User: The target is a Roadblock/LAMTOR2 domain-containing protein from Rhodobacterales: MSIVEKLDSLRAAAPGCSLAAFGDLNTRLVLRTSAARPWPQERLDELCMQAARCFASADSPGVAEHFLEEGARIDQAILLEPSEVRLFLRAPEEESDLLCVVCHSVGDFERVERLARDTVRIL

The starting nanobody, numbered sequentially along its chain, is: QVQLVESGGGSVQAGGSLRLSCAASGNTSRIKATGWFRQAPGKEREGVAALRKSKRSLYYADSVKGRFTVSLDNAKNTVYLQMNSLKPEDTALYYCAADRYVSSLGILRADEYSYWGQGTQVTVSA

Backbone model:
């Protein structure tokens, strides 16, 4: 199954999700999308930049060193807006791999978080 | 019983940066959510950023996206709020709050939190 097909499957399982995108945090590029309506490239670039900023501070040398108990780092960030929720996930094995999910309806957001986490593991 | 102490507040010019700390003490082993809230004079207290430790998840209000970042030092039981590109609108009393469990959609709602610090003042001048 292609990356686009996996993104399409995520959106099909999460009907409030208007965009699912796969990107690279190092280059800050969105590489593949599944969307209800096409997003302009400038909007996709902004989305990837937002994700990169969220994770950059969490990965600061002094701060990252102190997440000892879990042996792990922050791998999820959420922007809570009045009309939408933006979810950013980085892959556990390829930390530059980014999944972005934008939802306009969030009836069961814990389910969307679970679906997205399952998706990012198989991209 | 959990006690929260904020520090790091102060005065700064617009465009500047501040780092707030929220140190937790007492029975902290069950604390899984920490949130940062602010209240400007004449306004309601609003959630600006939060962390769910067990989910390794950060949460941000739209008003601070790209400018504020939350991080965690588990060894010190301390959650930080890094505030960059500060604006006069960011002037407020900043509080940290904590609870055993808060859902993702409730994480920036003040009524979801049981433990509160006394607050630290942030003042941003033009």

All structures and binding outcomes here are predicted rather than measured.

Do K53S, K55R and L108F together improve predicted complementarity with the target?

Advisor: Yes, predicted binding improves, and this variant becomes the template, the design that further edits build on. In CDR2, S53 rests against target F67, where K53 has no stable contact, and R55 gains a salt bridge to target E110. In CDR3, F108 meets target L80, as leucine does. Binder N74 loses a backbone hydrogen bond to target H66. The edits arrive together, so none can take sole credit.

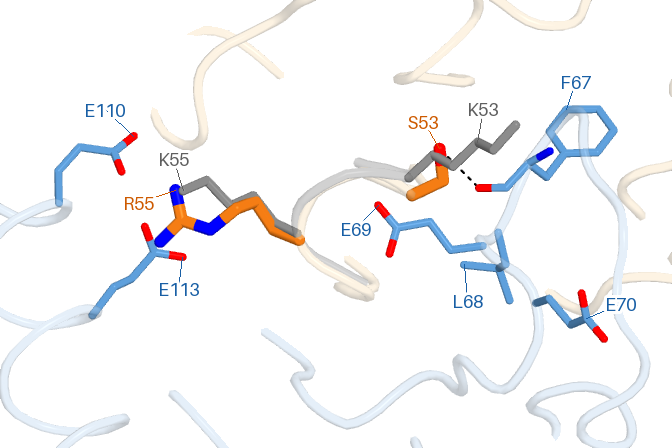
K55R and K53S are shown near target F67, L68, E110 and E113, with old side chains gray, new ones orange and target residues blue. The close-ups each come from a single predicted structure, whose polar contacts are dashed; some don't hold up in repeat predictions, and the text doesn't count them.

User: Would Y59D be preferred over the template?

Advisor: No, the template is predicted to bind far better. Y59 in CDR2 lies against target I78, while the variant has no reliable placement. A short, charged side chain probably makes a poor cover for that nonpolar surface.

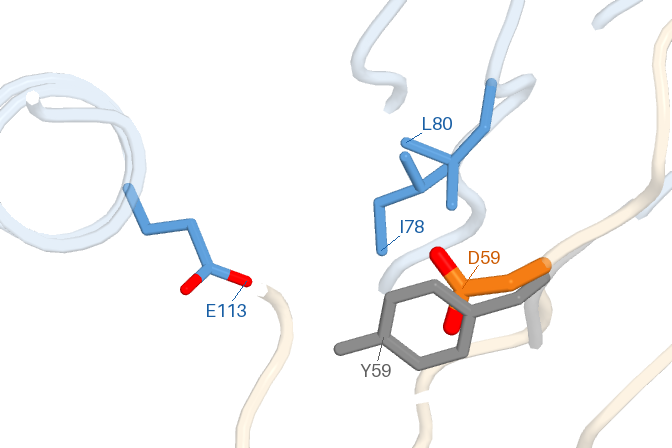
Y59D is overlaid on the template's pose near target I78, L80 and E113.

User: Does R56G show enhanced predicted affinity?

Advisor: No, predicted affinity is greatly diminished. R56 in CDR2 lies along target R73, I74 and D75, forms a salt bridge with D75, and pairs its backbone with D75 and Q76. The variant cannot be placed confidently. Glycine removes the side chain and may also loosen the paired backbone.

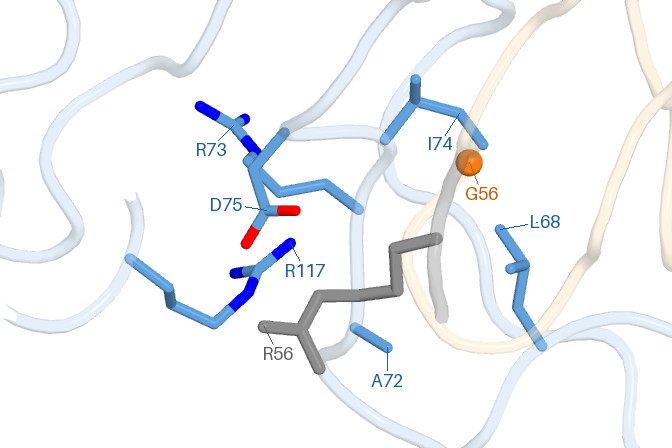
R56G is overlaid on the template's pose near target R73, I74 and D75.

User: Is S104R an upgrade?

Advisor: No, it is a large predicted downgrade. S104 in CDR3 touches target F109 and hydrogen-bonds to target E113. Arginine might seem suited to that acidic neighbour, but no dependable pose emerges. Its long, charged side chain may be hard to accommodate here.

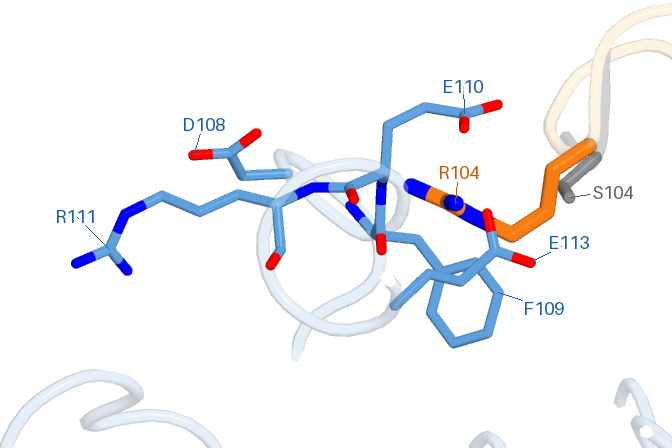
S104R is overlaid on the template's pose near target F109, E110 and E113.

User: After T34M, L58A and L105I, is the binder expected to attach better?

Advisor: No, it is expected to attach far less well. In the template, T34 in CDR1 grazes target F67, L58 in CDR2 contacts target I74, and L105 in CDR3 meets target V106 and F109. The variant has no convincing pose. Lost nonpolar packing is plausible, but this trial cannot assign blame to one edit.

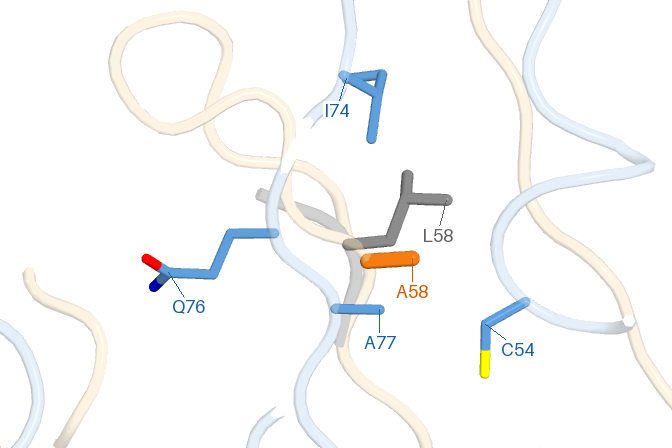
L58A is overlaid on the template's pose near target C54, I74 and A77.

User: Does L58H improve predicted complementarity?

Advisor: No, predicted binding worsens sharply. Binder L58 pairs its backbone with target Q76 and I78 and sets its side chain against I74. With histidine, the placement becomes uncertain, perhaps because a polar ring fits poorly in this nonpolar spot.

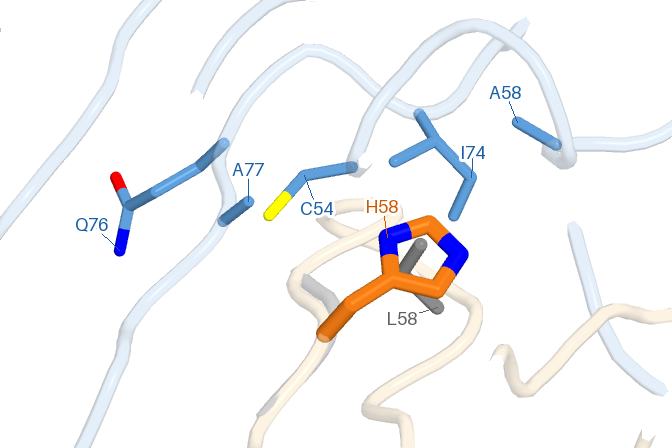
L58H is overlaid on the template's pose near target I74, Q76 and A77.

User: Would T28S be preferred for engaging the target?

Advisor: No, neither version is predicted to bind better, so T28 stays. This CDR1 threonine hydrogen-bonds to target H66, whereas serine makes no lasting contact. That bond appears to contribute little.

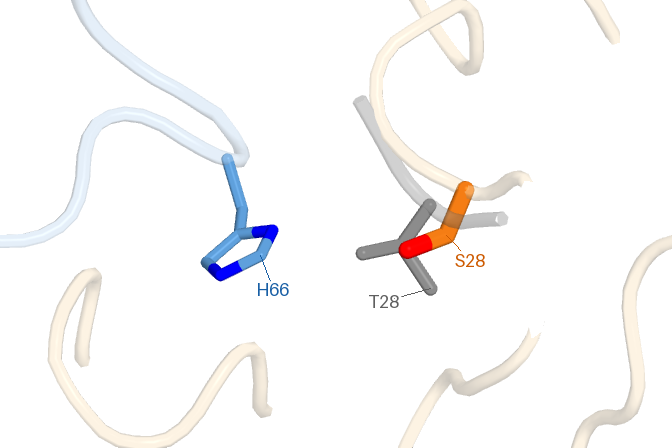
T28S is shown beside target H66.

User: Does S57P enhance computed affinity?

Advisor: No, computed affinity falls steeply. Binder S57 in CDR2 touches and hydrogen-bonds to target Q76, and the variant lacks a trustworthy pose. Proline removes both the hydroxyl and the backbone NH, and may distort a stretch whose neighbouring residues pair with the target's strand.

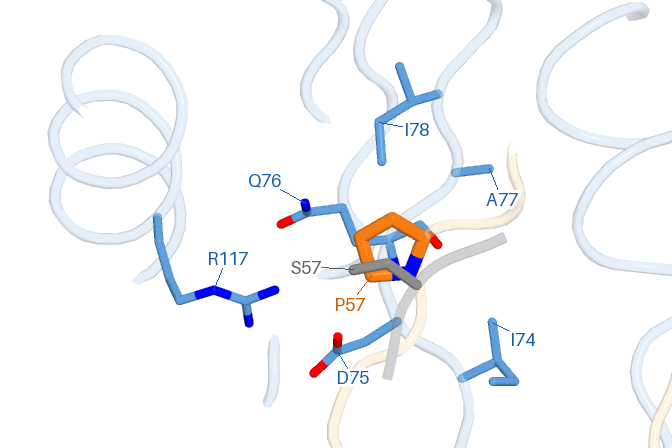
S57P is overlaid on the template's pose near target D75, Q76 and I78.

User: Is L105E an upgrade over the template?

Advisor: No, it is a major predicted downgrade. L105 in CDR3 sits against target V106 and F109, while the variant cannot be positioned reliably. Burying a charge against those hydrophobic residues is probably costly.

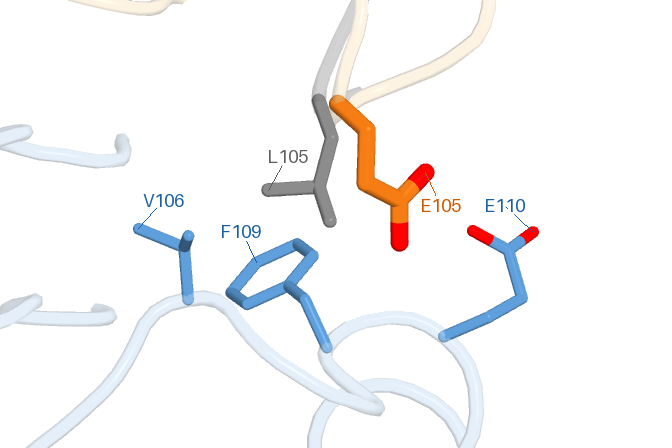
L105E is shown near target V106, F109 and E110.

User: After S103E, is the binder predicted to attach better?

Advisor: Yes, it attaches better in the prediction, and S103E joins the template. This CDR3 position only brushes target E110 with either side chain. The contacts do not explain the gain, especially as two glutamates would ordinarily repel.

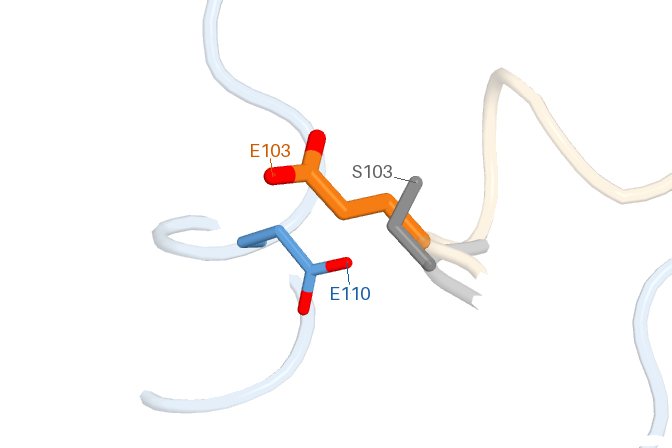
S103E is shown beside target E110.

User: Does L58V improve the modelled fit?

Advisor: No, predicted binding is essentially unchanged, and L58 stays. Valine keeps the backbone bonds to target Q76 and I78 and the contact with I74, and also touches A77. Set beside the histidine result, this suggests that the position needs nonpolar character more than leucine's exact shape.

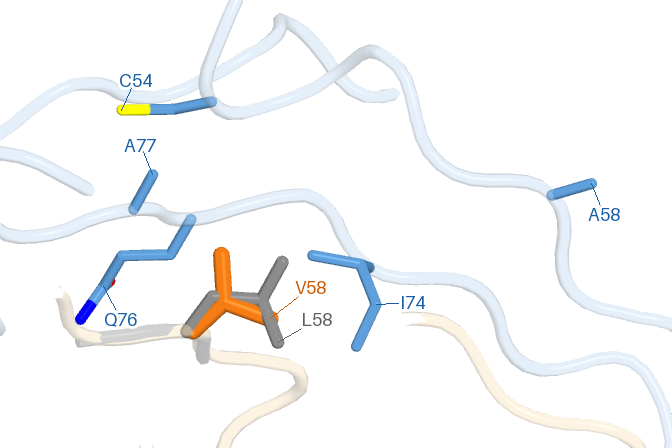
L58V is shown near target I74, Q76 and A77.

User: Would S104Y be preferred over the template?

Advisor: No, the two are predicted to bind about equally, so S104 stays. Tyrosine keeps contact with target F109 but drops the hydrogen bond to E113. Binder R52 loses its salt bridges to target E110 and E113, and binder L105 leaves target F109. Aromatic packing may offset these losses, and bulk alone seems not to explain the arginine result.

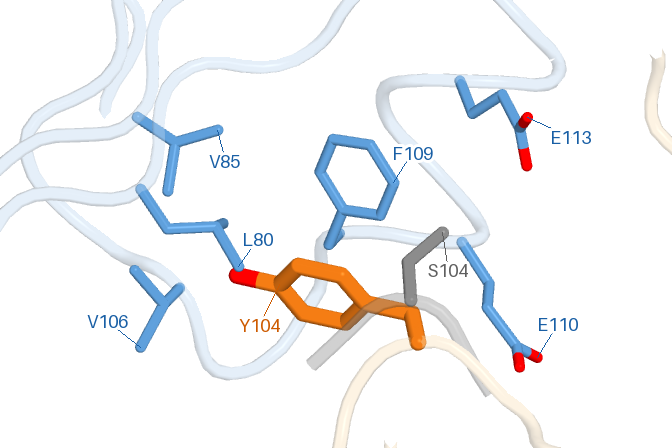
S104Y is shown near target F109, E110 and E113.

User: Does R56Y show enhanced predicted affinity?

Advisor: No, predicted affinity is diminished. Tyrosine lies against target L68, A72 and I74, but gives up arginine's salt bridge to D75 and its backbone pairing with D75 and Q76. Contacts shift elsewhere too, with binder R55 losing a hydrogen bond to target R117. The ring's packing may explain why the setback is smaller than with glycine.

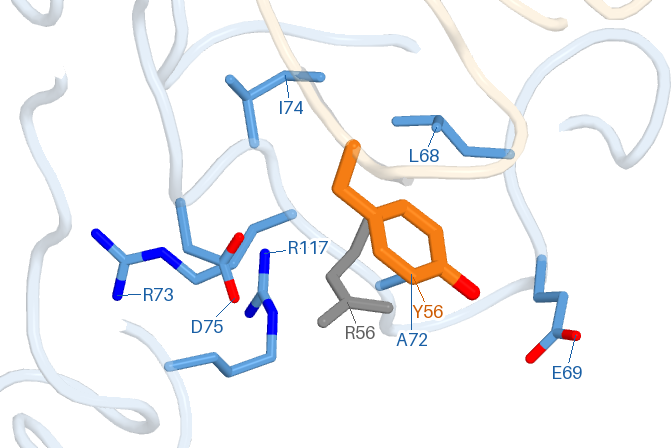
R56Y is shown near target L68, A72, I74 and D75.

User: Is S104G an upgrade?

Advisor: No, it is a predicted downgrade. Glycine loses serine's contacts with target F109 and E113, and new contacts elsewhere, such as binder L105 with target L80, do not make up the difference. Binder R52 loses both salt bridges, but it does so with tyrosine too, so the missing F109 contact or added loop flexibility is a likelier cause.

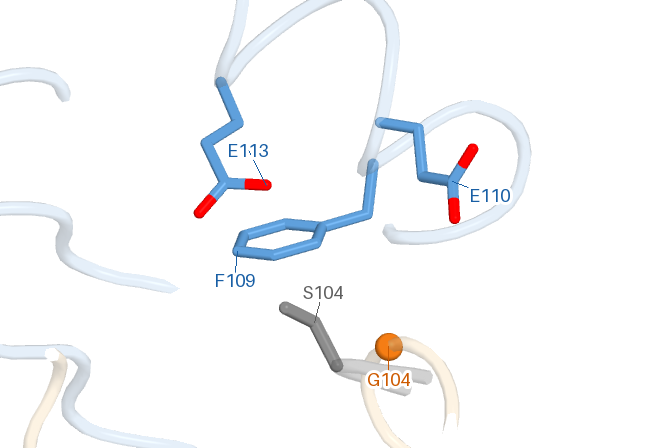
S104G is shown near target F109, E110 and E113.

User: After L105F, is the binder expected to attach better?

Advisor: No, it is expected to attach about as before, and L105 stays. Leucine touches target F109 in the current template, while phenylalanine also reaches L80, V85 and V106. Binder L72 gains backbone bonds to target A58 and S60, but binder R52 and N74 lose contacts with target E113 and V63, respectively. The gains and losses may cancel.

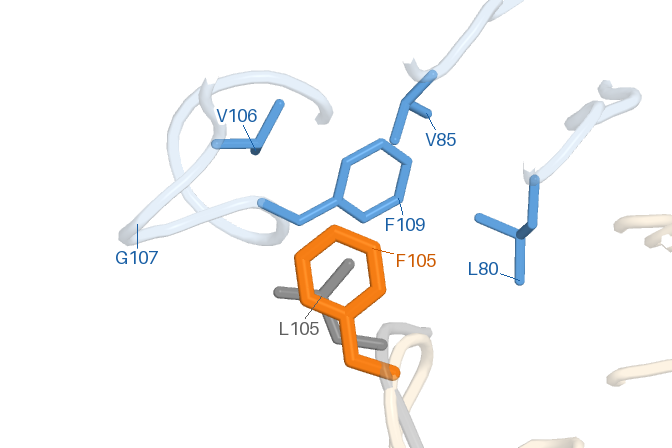
L105F is shown near target L80, V85, V106 and F109.

User: Does Y59W improve predicted complementarity?

Advisor: No, predicted binding worsens. Tryptophan keeps tyrosine's contact with target I78 and adds L80 and F109, while binder R52 loses its salt bridge to target E113. The contacts give no clear explanation, though the larger ring may subtly disturb its neighbours.

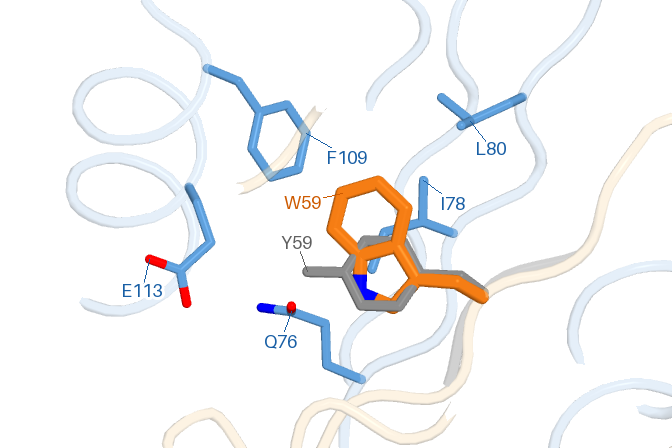
Y59W is shown near target I78, L80 and F109.

User: Would Y101E be preferred over the template?

Advisor: Yes, it is predicted to bind better, and the edit is carried forward. Y101 in CDR3 only skims target E110, and glutamate has no persistent contact. Elsewhere, binder L51, R56 and L58 gain packing against target F67, L68 and A58, respectively, while binder R52 loses its bridge to target E113. The benefit may be indirect, through how CDR2 settles.

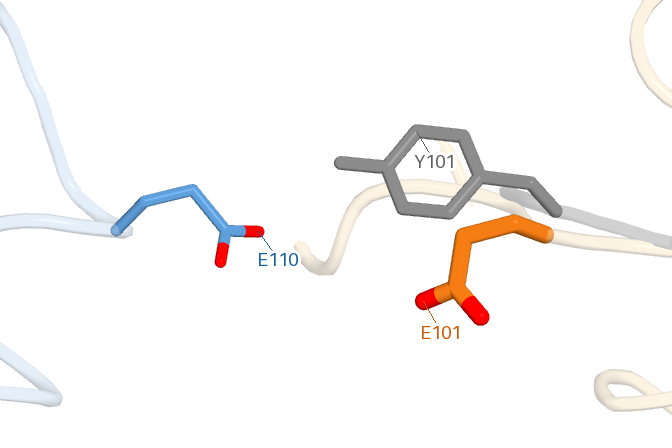
Y101E is shown near target E110.

User: Does R109E enhance computed affinity?

Advisor: No, computed affinity is comparable, so R109 stays. Neither side chain at this CDR3 position holds a contact with the target, which may be why reversing the charge matters little. Binder R52 regains its bridge to target E113 without evident benefit.

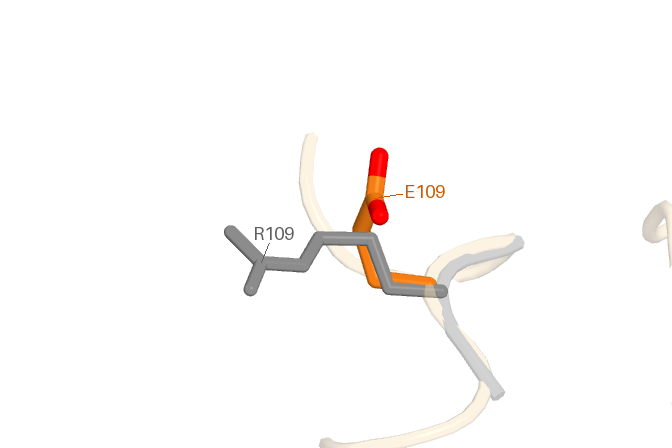
R109E is shown with no target residue close enough to draw.

User: Which design is best overall, and what does this target want from a binder?

Advisor: The best carries K53S, K55R, Y101E, S103E and L108F, and is predicted to bind far better than the start: QVQLVESGGGSVQAGGSLRLSCAASGNTSRIKATGWFRQAPGKEREGVAALRSSRRSLYYADSVKGRFTVSLDNAKNTVYLQMNSLKPEDTALYYCAADREVESLGIFRADEYSYWGQGTQVTVSA

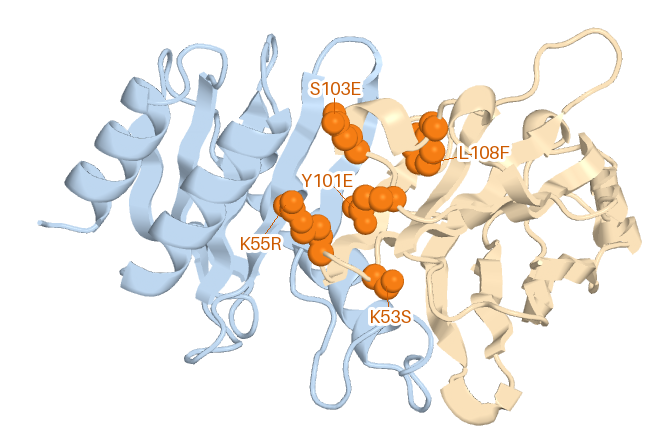
The final complex is shown with the target pale blue, the binder pale orange and the side chains changed from the start as orange spheres.

The predictions favor a binder whose R56, L58, Y60 and D62 pair their backbones with the target from D75 to L80. Along that stretch of the binder, they favor arginine at 56 for target D75, serine at 57 for target Q76, leucine or valine at 58 for target I74, and tyrosine at 59 for target I78. Binder framework residues Y60, D62 and K65 also make contacts, though no trial tests them.

Around this core, the favored design sets S53 against target F67, R52 and R55 against target E110, and F108 against target L80. Near target F109, the predictions accept serine or tyrosine at binder 104 and leucine or phenylalanine at 105. They also favor glutamate at binder 101 and 103, for reasons that direct contacts leave unclear.

On the binder, they argue against glycine or tyrosine at 56, proline at 57, histidine at 58, acidic residues at 59 or 105, tryptophan at 59, and arginine or glycine at 104. Larger side chains that simply touch more of the target bring no predicted gain at 59 or 105.